# Reshaping an antibody Fv against an archaeal PRC-barrel protein

The target is a PRC-barrel domain-containing protein from Archaea: MVKLILARQLAGRKLITNDGEEIGRLVDILINEKNGKLETLVVEPNPDNLTMRKMKKEEGLVYIPYTAILAASDYVIVDKKSFM

We start from this antibody Fv: VH: EVQLQESGPSLVKPSQTLSLTCSVTGDSDSNDEWSWIRKFPGNKLEYMGYINDEDNTYYHPSLKSRISITRDTSKNQYYLQLNSVTTEDTATYYCASNSNFVWGAGTTVTVSS VL: DIVLTQSPATLSVTPGDSVSLSCRASQSVSIRLHWYQQKSHESPRLLIKYASQSVSGIPSRFSGSGSGTDFTLSINSVETEDFGMYFCQQRRNHQSTFGGGTKLEIK

In silico complex, binder last:
């Protein structure tokens, strides 16, 4: 279950996978305007992370599902399987 | 590290087509996007457009009718064509990597009869 | 188009002064705002990305803040090599715009 956290509080935080890879930083969270649900994390990719180098980029950014979030504190922990 | 260098003519006559080449070396290319930016006299910057890794292009609305950005991935080169130039197209032209925020050295093009 | 308005247009300072440069967007760009320095006859150099994130190789006296529409580049204790032009850039919806620039010059 993903805990509700204000999107502005998460901007700029590092994203770390459940197996410890630093994949980037959170830039934005997109919502579905029809139902208000958080849908997508907009991530500045870590240029040294091999997985993120292979991900499709749009304007230099990588888009992964909001549901990939496992936990959020000083870091945003994401499930690697949810976006590979 | 990625490195970019622009090349092409420094003088173009009005109504002609401006053609520039961006040559990319170093750790580059996979899924990056490559943009063209120009700086007018007076230090105003204009983002002209970019090409992505699927050959999709996105252009500044004011340039759409006369701009073309293309690439040759075998040469790691990216090309700008700007048709029907006028003296208002006099500028320094840069190519840049969207993912790495790295700019080329720039090439100054004067449009004069 | 998202318009970026930089102020002041010119900022005259003595080395050692601390300064702030403003960039204001006509609509929200979240944190998708980047700061560049450009000295005469050089290409732009990235100073700060995504509003406040540091860039490798850039002195720590440069910092950025803001989100949404109001952004600030701060330079603590300006050094002589810092004089030149400063631009903000945003990229959204396959478009990008730049501010008109702030010239930082010696008093």
């Amino acid at each position: 279950m993903v805990k509700l956290i204000l999107a502005r509080q998460l901007a700029g935080r590092k994203l770390i996978t459940n197996d410890g890879e630093e994949i980037g930083r959170l830039v934005d969270i997109l919502i579905n305007e029809k139902n208000g649900k958080l849908e997508t994390l907009v991530v500045e990719p870590n240029p040294d992370n091999l997985t993120m180098r292979k991900m499709k980029k749009e304007e230099g950014l990588v888009y992964i599902p909001y549901t990939a979030i496992l936990a959020a504190s000083d870091y945003v922990i994401v499930d690697k399987k949810s976006f590979m | 590290e990625v490195q970019l260098q622009e090349s092409g003519p420094s003088l173009v006559k009005p109504s002609q087509t401006l053609s520039l080449t961006c040559s990319v070396t170093g750790d580059s290319d996979s899924n990056d996007e490559w943009s063209w930016i120009r700086k007018f006299p007076g230090n105003k910057l204009e983002y002209m457009g970019y090409i992505n890794d699927e050959d999709n292009t996105y252009y500044h609305p004011s340039l759409k009718s006369r701009i073309s950005i293309t690439r040759d991935t075998s040469k790691n080169q990216y090309y700008l064509q700007l048709n029907s130039v006028t003296t208002e197209d006099t500028a320094t032209y840069y190519c840049a990597s969207n993912s790495n925020f790295v700019w080329g050295a720039g090439t100054t093009v004067t449009v004069s009869s | 188009d998202i318009v970026l308005t930089q102020s002041p247009a010119t900022l005259s300072v003595t080395p050692g002064d601390s300064v702030s440069l403003s960039c204001r967007a006509s609509q929200s760009v979240s944190i998708r705002l980047h700061w560049y320095q450009q000295k005469s006859h050089e290409s732009p150099r990235l100073l700060i990305k995504y509003a406040s994130q540091s860039v490798s190789g850039i002195p720590s006296r440069f910092s950025g803040s803001g989100s949404g529409t109001d952004f600030t580049l701060s330079i603590n204790s300006v050094e002589t090599e810092d004089f030149g032009m400063y631009f903000c850039q945003q990229r959204r919806n396959h478009q990008s715009t730049f501010g008109g620039g702030t010239k930082l010059e010696i008093k």

Residues are numbered sequentially along each chain, not by an antibody scheme. Binder residues carry the label VH or VL, and unlabelled residues are the target's. All structures and effects come from computational prediction, and none has been confirmed by experiment.

The site has two parts. One is a strand surface that includes Arg25, Val27, Asp28, Glu44, Gly60 and Leu61. The other runs from helical Arg53 and Lys54 into a loop of Met55, Lys56, Lys57, Glu58 and Glu59, passing from positive charge to negative. The starting Fv has no reliable placement on the target.

## 1. VH Asn52Val

We begin in CDR-H2, where VH Asn52Val is predicted to weaken binding. Valine trades a hydrogen-bonding amide for a branched hydrocarbon. Neither version docks convincingly, so no contact explains the loss, and we keep asparagine.

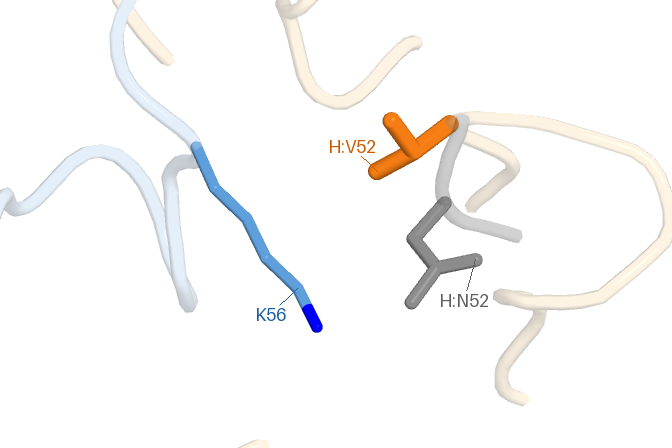
VH Asn52Val near target Lys56, with the old side chain gray, the new one orange and target residues blue, as in all the close-ups. These views use one predicted model apiece and draw its polar contacts as dashes; the discussion ignores those that don't recur across predictions.

## 2. VH Ser30Arg

In CDR-H1, VH Ser30Arg leaves predicted binding about the same. The long, positive side chain finds no lasting partner on the target. Serine stays.

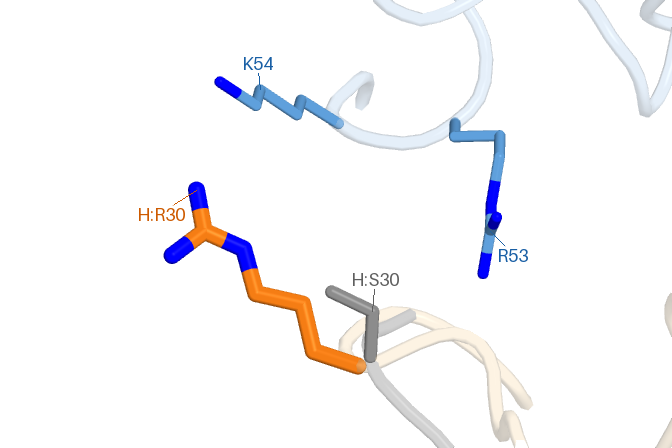
VH Ser30Arg with target Arg53 and Lys54.

## 3. VL His94Arg

Turning to CDR-L3, VL His94Arg is predicted to weaken binding. A compact ring becomes a flexible, charged chain, but with both placements uncertain, we cannot say why that hurts. The starting design remains our reference.

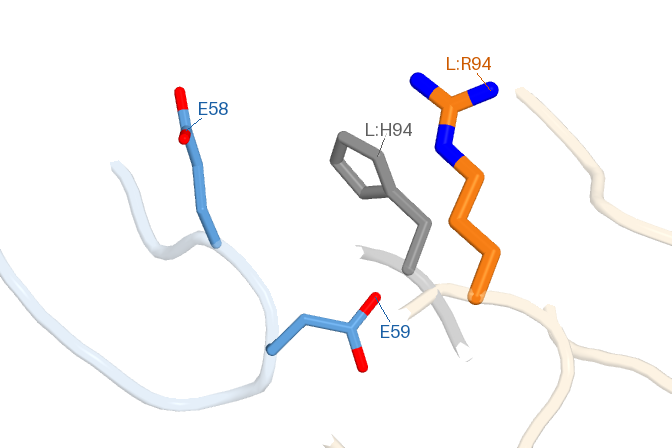
VL His94Arg with target Glu58 and Glu59.

## 4. VH Glu33Asp

VH Glu33Asp, in CDR-H1, is predicted to strengthen binding. Where there was no dependable pose, we can now read an interface, with VH Asp33 hydrogen bonding to the backbone of Glu59.

The charge is unchanged, and it lies close to the like charge of Glu58. So the gain probably comes from geometry: a side chain shorter by one methylene may fit the loop backbone better. This becomes the best design so far.

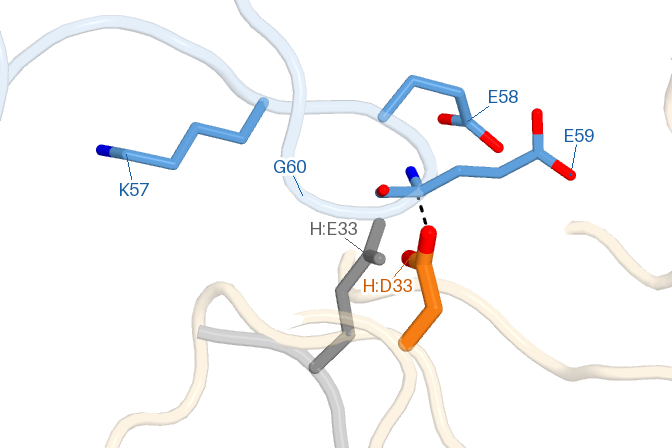
VH Glu33Asp with target Lys57, Glu58, Glu59 and Gly60.

## 5. VH Ser99Thr

Predicted binding hardly moves with VH Ser99Thr in CDR-H3. Serine grazes Gly60, while threonine, with its extra methyl, rests against Lys57.

Elsewhere, VH Asp27 gains a salt bridge to Arg53 and VH Asp33 bonds to the Gly60 backbone. But VH Asn98 loses its packing against Glu59, as do VL Ile31 and VL Arg32 against Ala11 and Asp28. This looks like an even trade, and we keep serine.

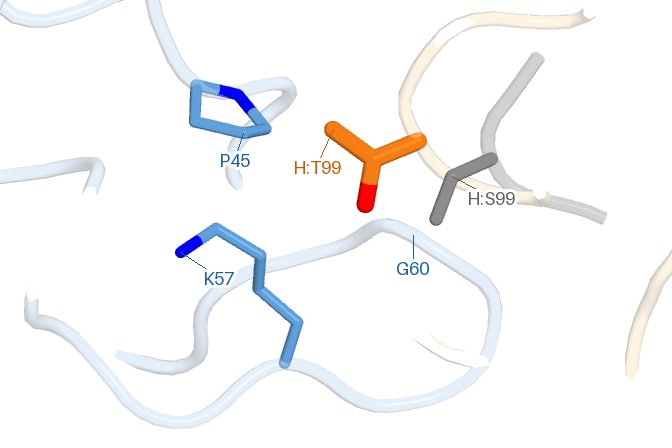
VH Ser99Thr with target Pro45, Lys57 and Gly60.

## 6. VL Lys49Ser and VL Tyr50Lys

Together, VL Lys49Ser and VL Tyr50Lys are predicted to weaken binding sharply. Beforehand, the framework lysine forms a salt bridge with Glu44, and the CDR-L2 tyrosine lies against Val27, Glu44 and Leu61. Afterwards, the Fv has no reliable placement.

Moving the positive charge along by one residue apparently cannot replace a salt bridge plus an aromatic ring. We cannot divide the blame, and we drop both substitutions.

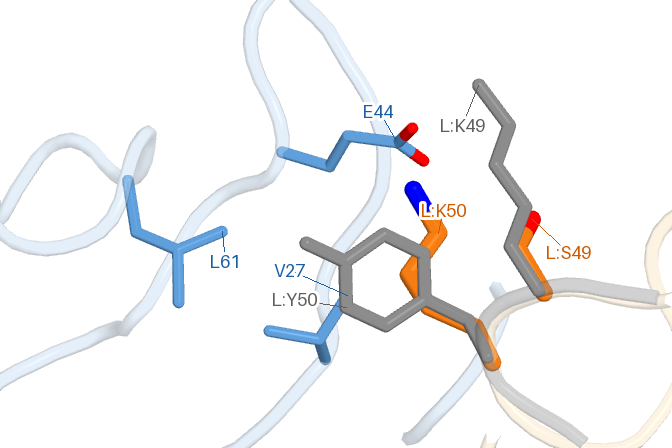
VL Lys49Ser and VL Tyr50Lys, laid onto the earlier design's pose, with target Val27, Glu44 and Leu61.

## 7. VL Ser30Thr

VL Ser30Thr, in CDR-L1, makes little difference to predicted binding. Serine hydrogen bonds to the Val27 backbone and sits against Asp28, whereas threonine only brushes them. Neighboring VL packing also loosens, perhaps offset by VH Asp27 reaching Arg53 and VH Asp33 reaching Gly60. We keep serine.

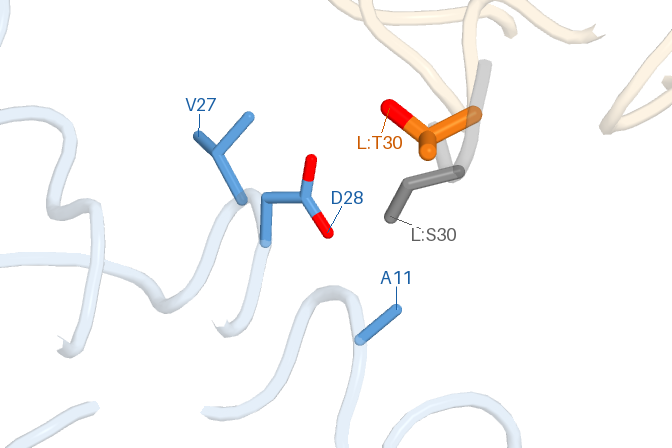
VL Ser30Thr with target Ala11, Val27 and Asp28.

## 8. VH Tyr58Arg

With VH Tyr58Arg in CDR-H2, binding is predicted to stay much as it is. Tyrosine only skims Glu58. Arginine could in principle pair with that acid, but it makes no stable contact, so tyrosine stays.

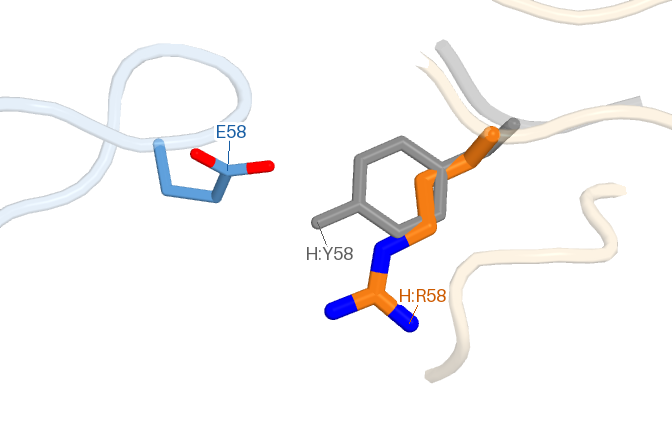
VH Tyr58Arg with target Glu58.

## 9. VH Asp53Thr

Also in CDR-H2, VH Asp53Thr is predicted to be roughly neutral for binding. A salt bridge to Lys56 shrinks to a glancing touch, while CDR-H1 gains contacts and CDR-L1 loses some. That bridge seems dispensable, as exposed ion pairs often are, but we carry nothing forward.

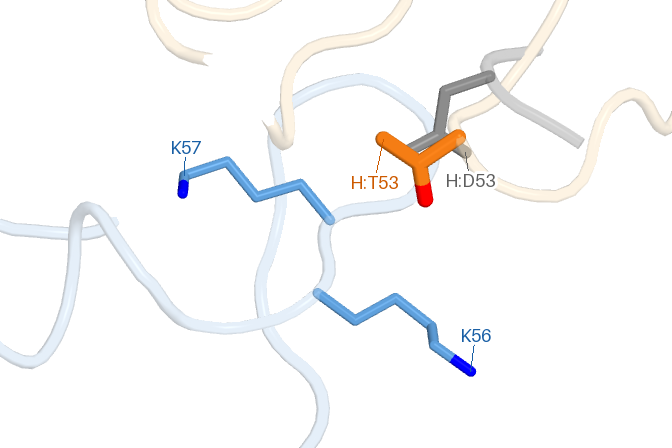
VH Asp53Thr with target Lys56 and Lys57.

## 10. VH Asp29Asn and VL Gln53Arg

The pair VH Asp29Asn and VL Gln53Arg is predicted to strengthen binding. VH position 29, in CDR-H1, has no persistent target contact either way. In CDR-L2, the glutamine's hydrogen bond to Glu44 becomes an arginine salt bridge. Both side chains lean on Arg25, although arginine brings a like charge close to it.

The new bridge is a plausible cause, but removing the VH charge could matter too, and neither substitution is tested alone. Both enter the best design so far.

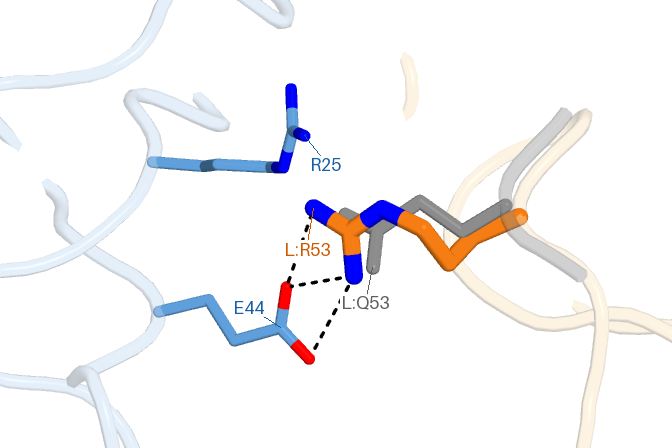
VL Gln53Arg with target Arg25 and Glu44.

## 11. VH Ser99Thr

On this new background, VH Ser99Thr leaves predicted binding essentially unchanged. Serine now hydrogen bonds to the Gly60 backbone, while threonine makes only light contact with Pro45, Lys57 and Gly60. CDR-H1 gains bonds to Arg53 and Lys54 as CDR-L1 loses packing, which again may balance out. Serine stays.

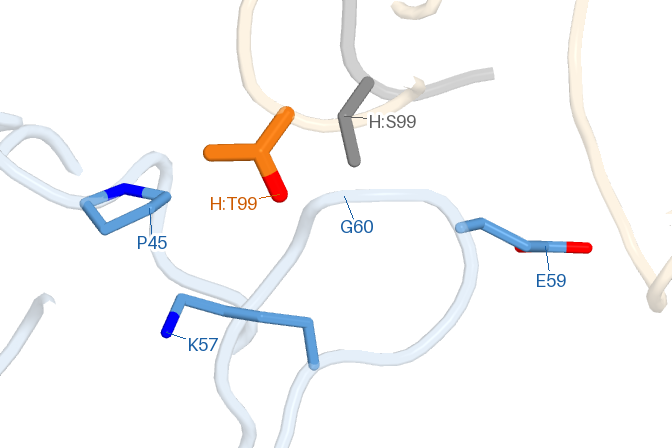
VH Ser99Thr with target Pro45, Lys57, Glu59 and Gly60.

## 12. VH Asn52Ser

Binding is predicted to weaken with VH Asn52Ser. Asparagine hydrogen bonds to Glu58, and serine holds no target contact. VH Tyr50 also loses its packing against Glu58.

Recall that valine loses ground here too. Serine is polar but short, and valine has no side-chain donor, so the position probably needs both the reach and the donor of an amide. We keep asparagine.

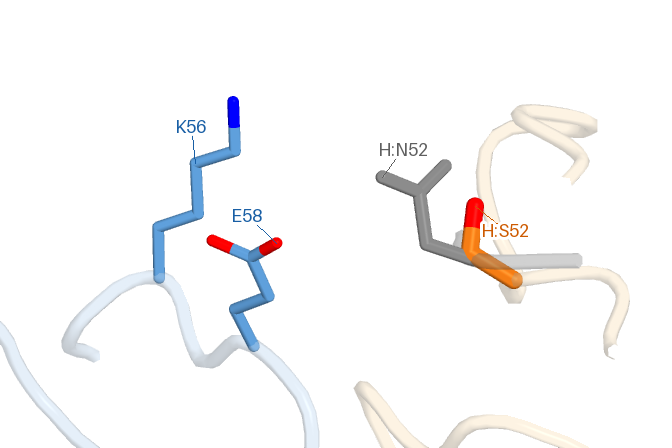
VH Asn52Ser with target Lys56 and Glu58.

## 13. VL His94Phe

VL His94Phe is predicted to weaken binding. Both rings only graze Glu58 and Glu59, so the local contacts explain little, though farther away VL Tyr50 slips off Leu61. Since arginine also fares worse, the smaller polar ring may simply fit best beside this loop. Histidine stays.

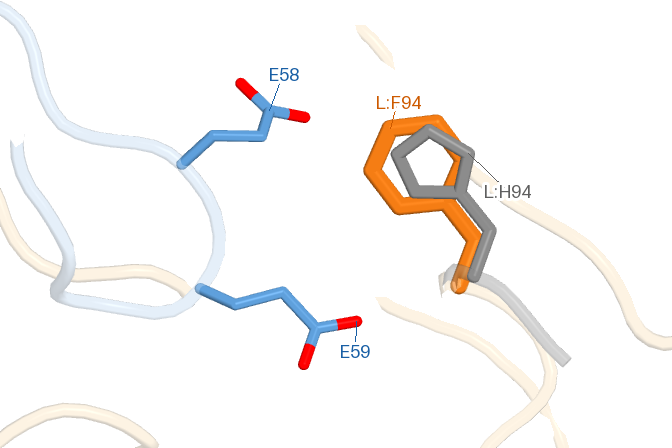
VL His94Phe with target Glu58 and Glu59.

## 14. VL Tyr50Gln and VL Asn93Gln

Combining VL Tyr50Gln with VL Asn93Gln is predicted to weaken binding greatly. The tyrosine covers Val27, Glu44 and Leu61, while the CDR-L3 asparagine just brushes Glu59. With both replaced, the pose becomes unreliable.

This collapse and that of trial 6 share the loss of VL Tyr50. That suggests the ring is an anchor, although it is never changed alone. We discard the pair.

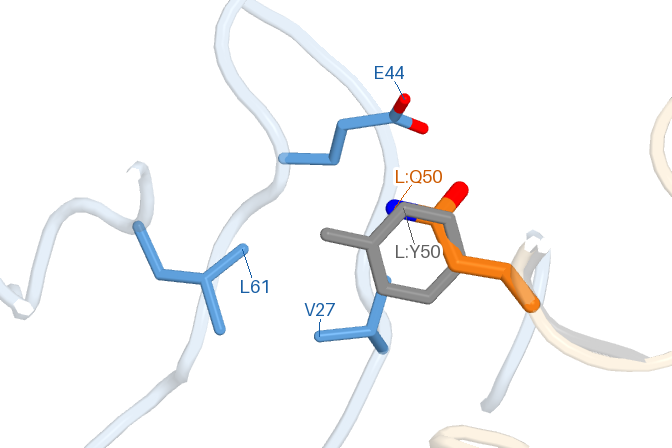
VL Tyr50Gln, laid onto the earlier design's pose, with target Val27, Glu44 and Leu61.

## 15. VH Tyr58Glu and VL Ser30Thr

Made together, VH Tyr58Glu and VL Ser30Thr are predicted to weaken binding. The glutamate gives up tyrosine's faint contact with Glu58. The threonine rests on Asp28 but lacks serine's bond to the Val27 backbone. VL His94 gains a hydrogen bond to Glu59, while VL Tyr50 loses Leu61.

The threonine alone is neutral in trial 7, so we might suspect the added acid near an acidic loop. The background has changed, however, so that remains an inference. We keep neither.

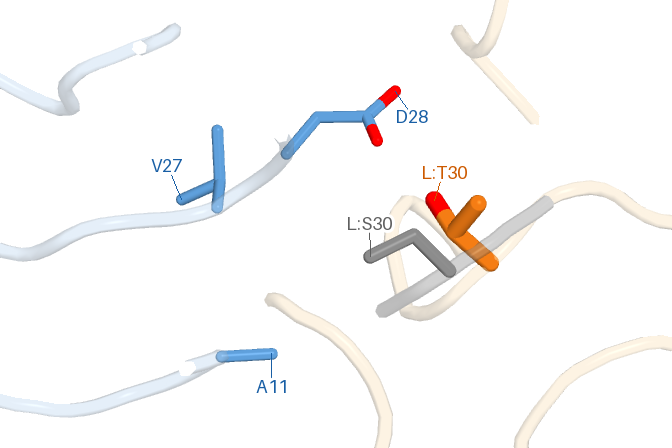
VL Ser30Thr with target Ala11, Val27 and Asp28.

## 16. VH Asp53Ser

VH Asp53Ser is predicted to strengthen binding. On this background the aspartate has no lasting target contact, and serine only grazes Lys56. The larger changes lie elsewhere: VH Asp27 forms a salt bridge with Arg53, and VH Asn29 and VH Asn31 bond to that residue's backbone. CDR-L1 loses some packing, and VL Arg92 loses a salt bridge to Asp28.

A small neutral residue may let VH settle closer. Yet similar shifts accompany threonine in trial 9 without any gain, so the contacts explain this only partly. We keep the serine.

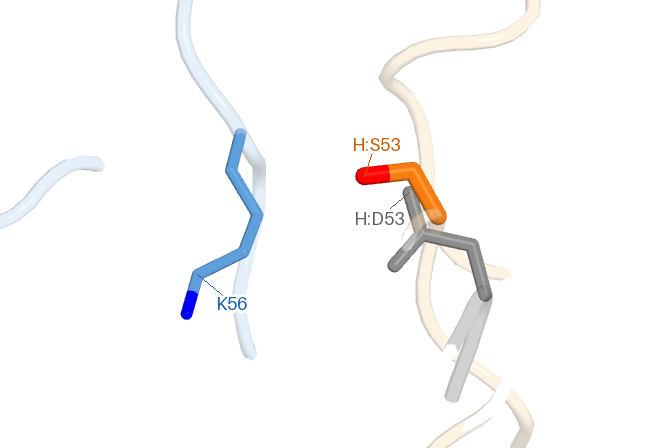
VH Asp53Ser with target Lys56.

## What this target wants from a binder

The best design overall carries VH Asp29Asn, VH Glu33Asp, VH Asp53Ser and VL Gln53Arg. It is predicted to bind far more strongly than the start, with moderate confidence in the interface.

Its sequence is: VH: EVQLQESGPSLVKPSQTLSLTCSVTGDSNSNDDWSWIRKFPGNKLEYMGYINSEDNTYYHPSLKSRISITRDTSKNQYYLQLNSVTTEDTATYYCASNSNFVWGAGTTVTVSS VL: DIVLTQSPATLSVTPGDSVSLSCRASQSVSIRLHWYQQKSHESPRLLIKYASRSVSGIPSRFSGSGSGTDFTLSINSVETEDFGMYFCQQRRNHQSTFGGGTKLEIK

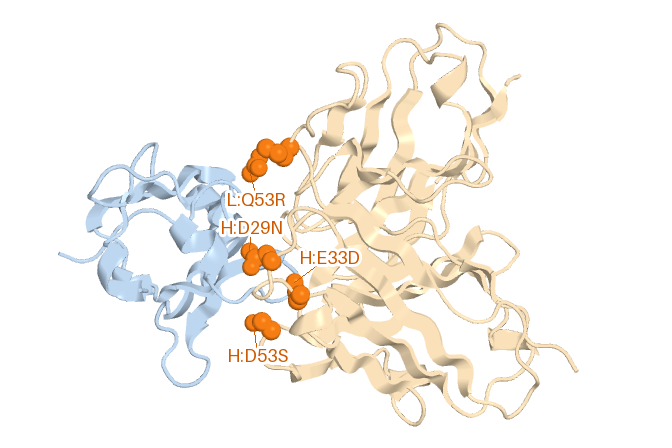
The final complex, with the target pale blue, the binder pale orange and the side chains that differ from the start as orange spheres.

On the strands, the predictions favor an aromatic ring flanked by positive charges. VL Tyr50 covers Val27 and Leu61, while VL Lys49 and VL Arg53 pair with Glu44. Nearby, VL Ile31 rests on Val27, and VL Arg32 bridges Asp28 and Glu59.

Along the helix and loop, they favor acids facing the basic residues: VH Asp27 with Arg53, VH Glu54 with Lys56, and VH Asp32 with Lys57. Short polar side chains at VH Asn29, VH Asn31 and VH Asp33 bond to the target's backbone. Glu58 takes hydrogen bonds from VH Tyr50 and VH Asn52, with VL His94 alongside. VH position 53 does best with a small, neutral serine.

The predictions disfavor glutamate at VH position 33, valine or serine at VH position 52, arginine or phenylalanine at VL position 94 and, most strongly, the paired substitutions that remove VL Tyr50. Arginine at VH position 30 or 58 adds nothing, so charge appears to help only where it can reach a partner.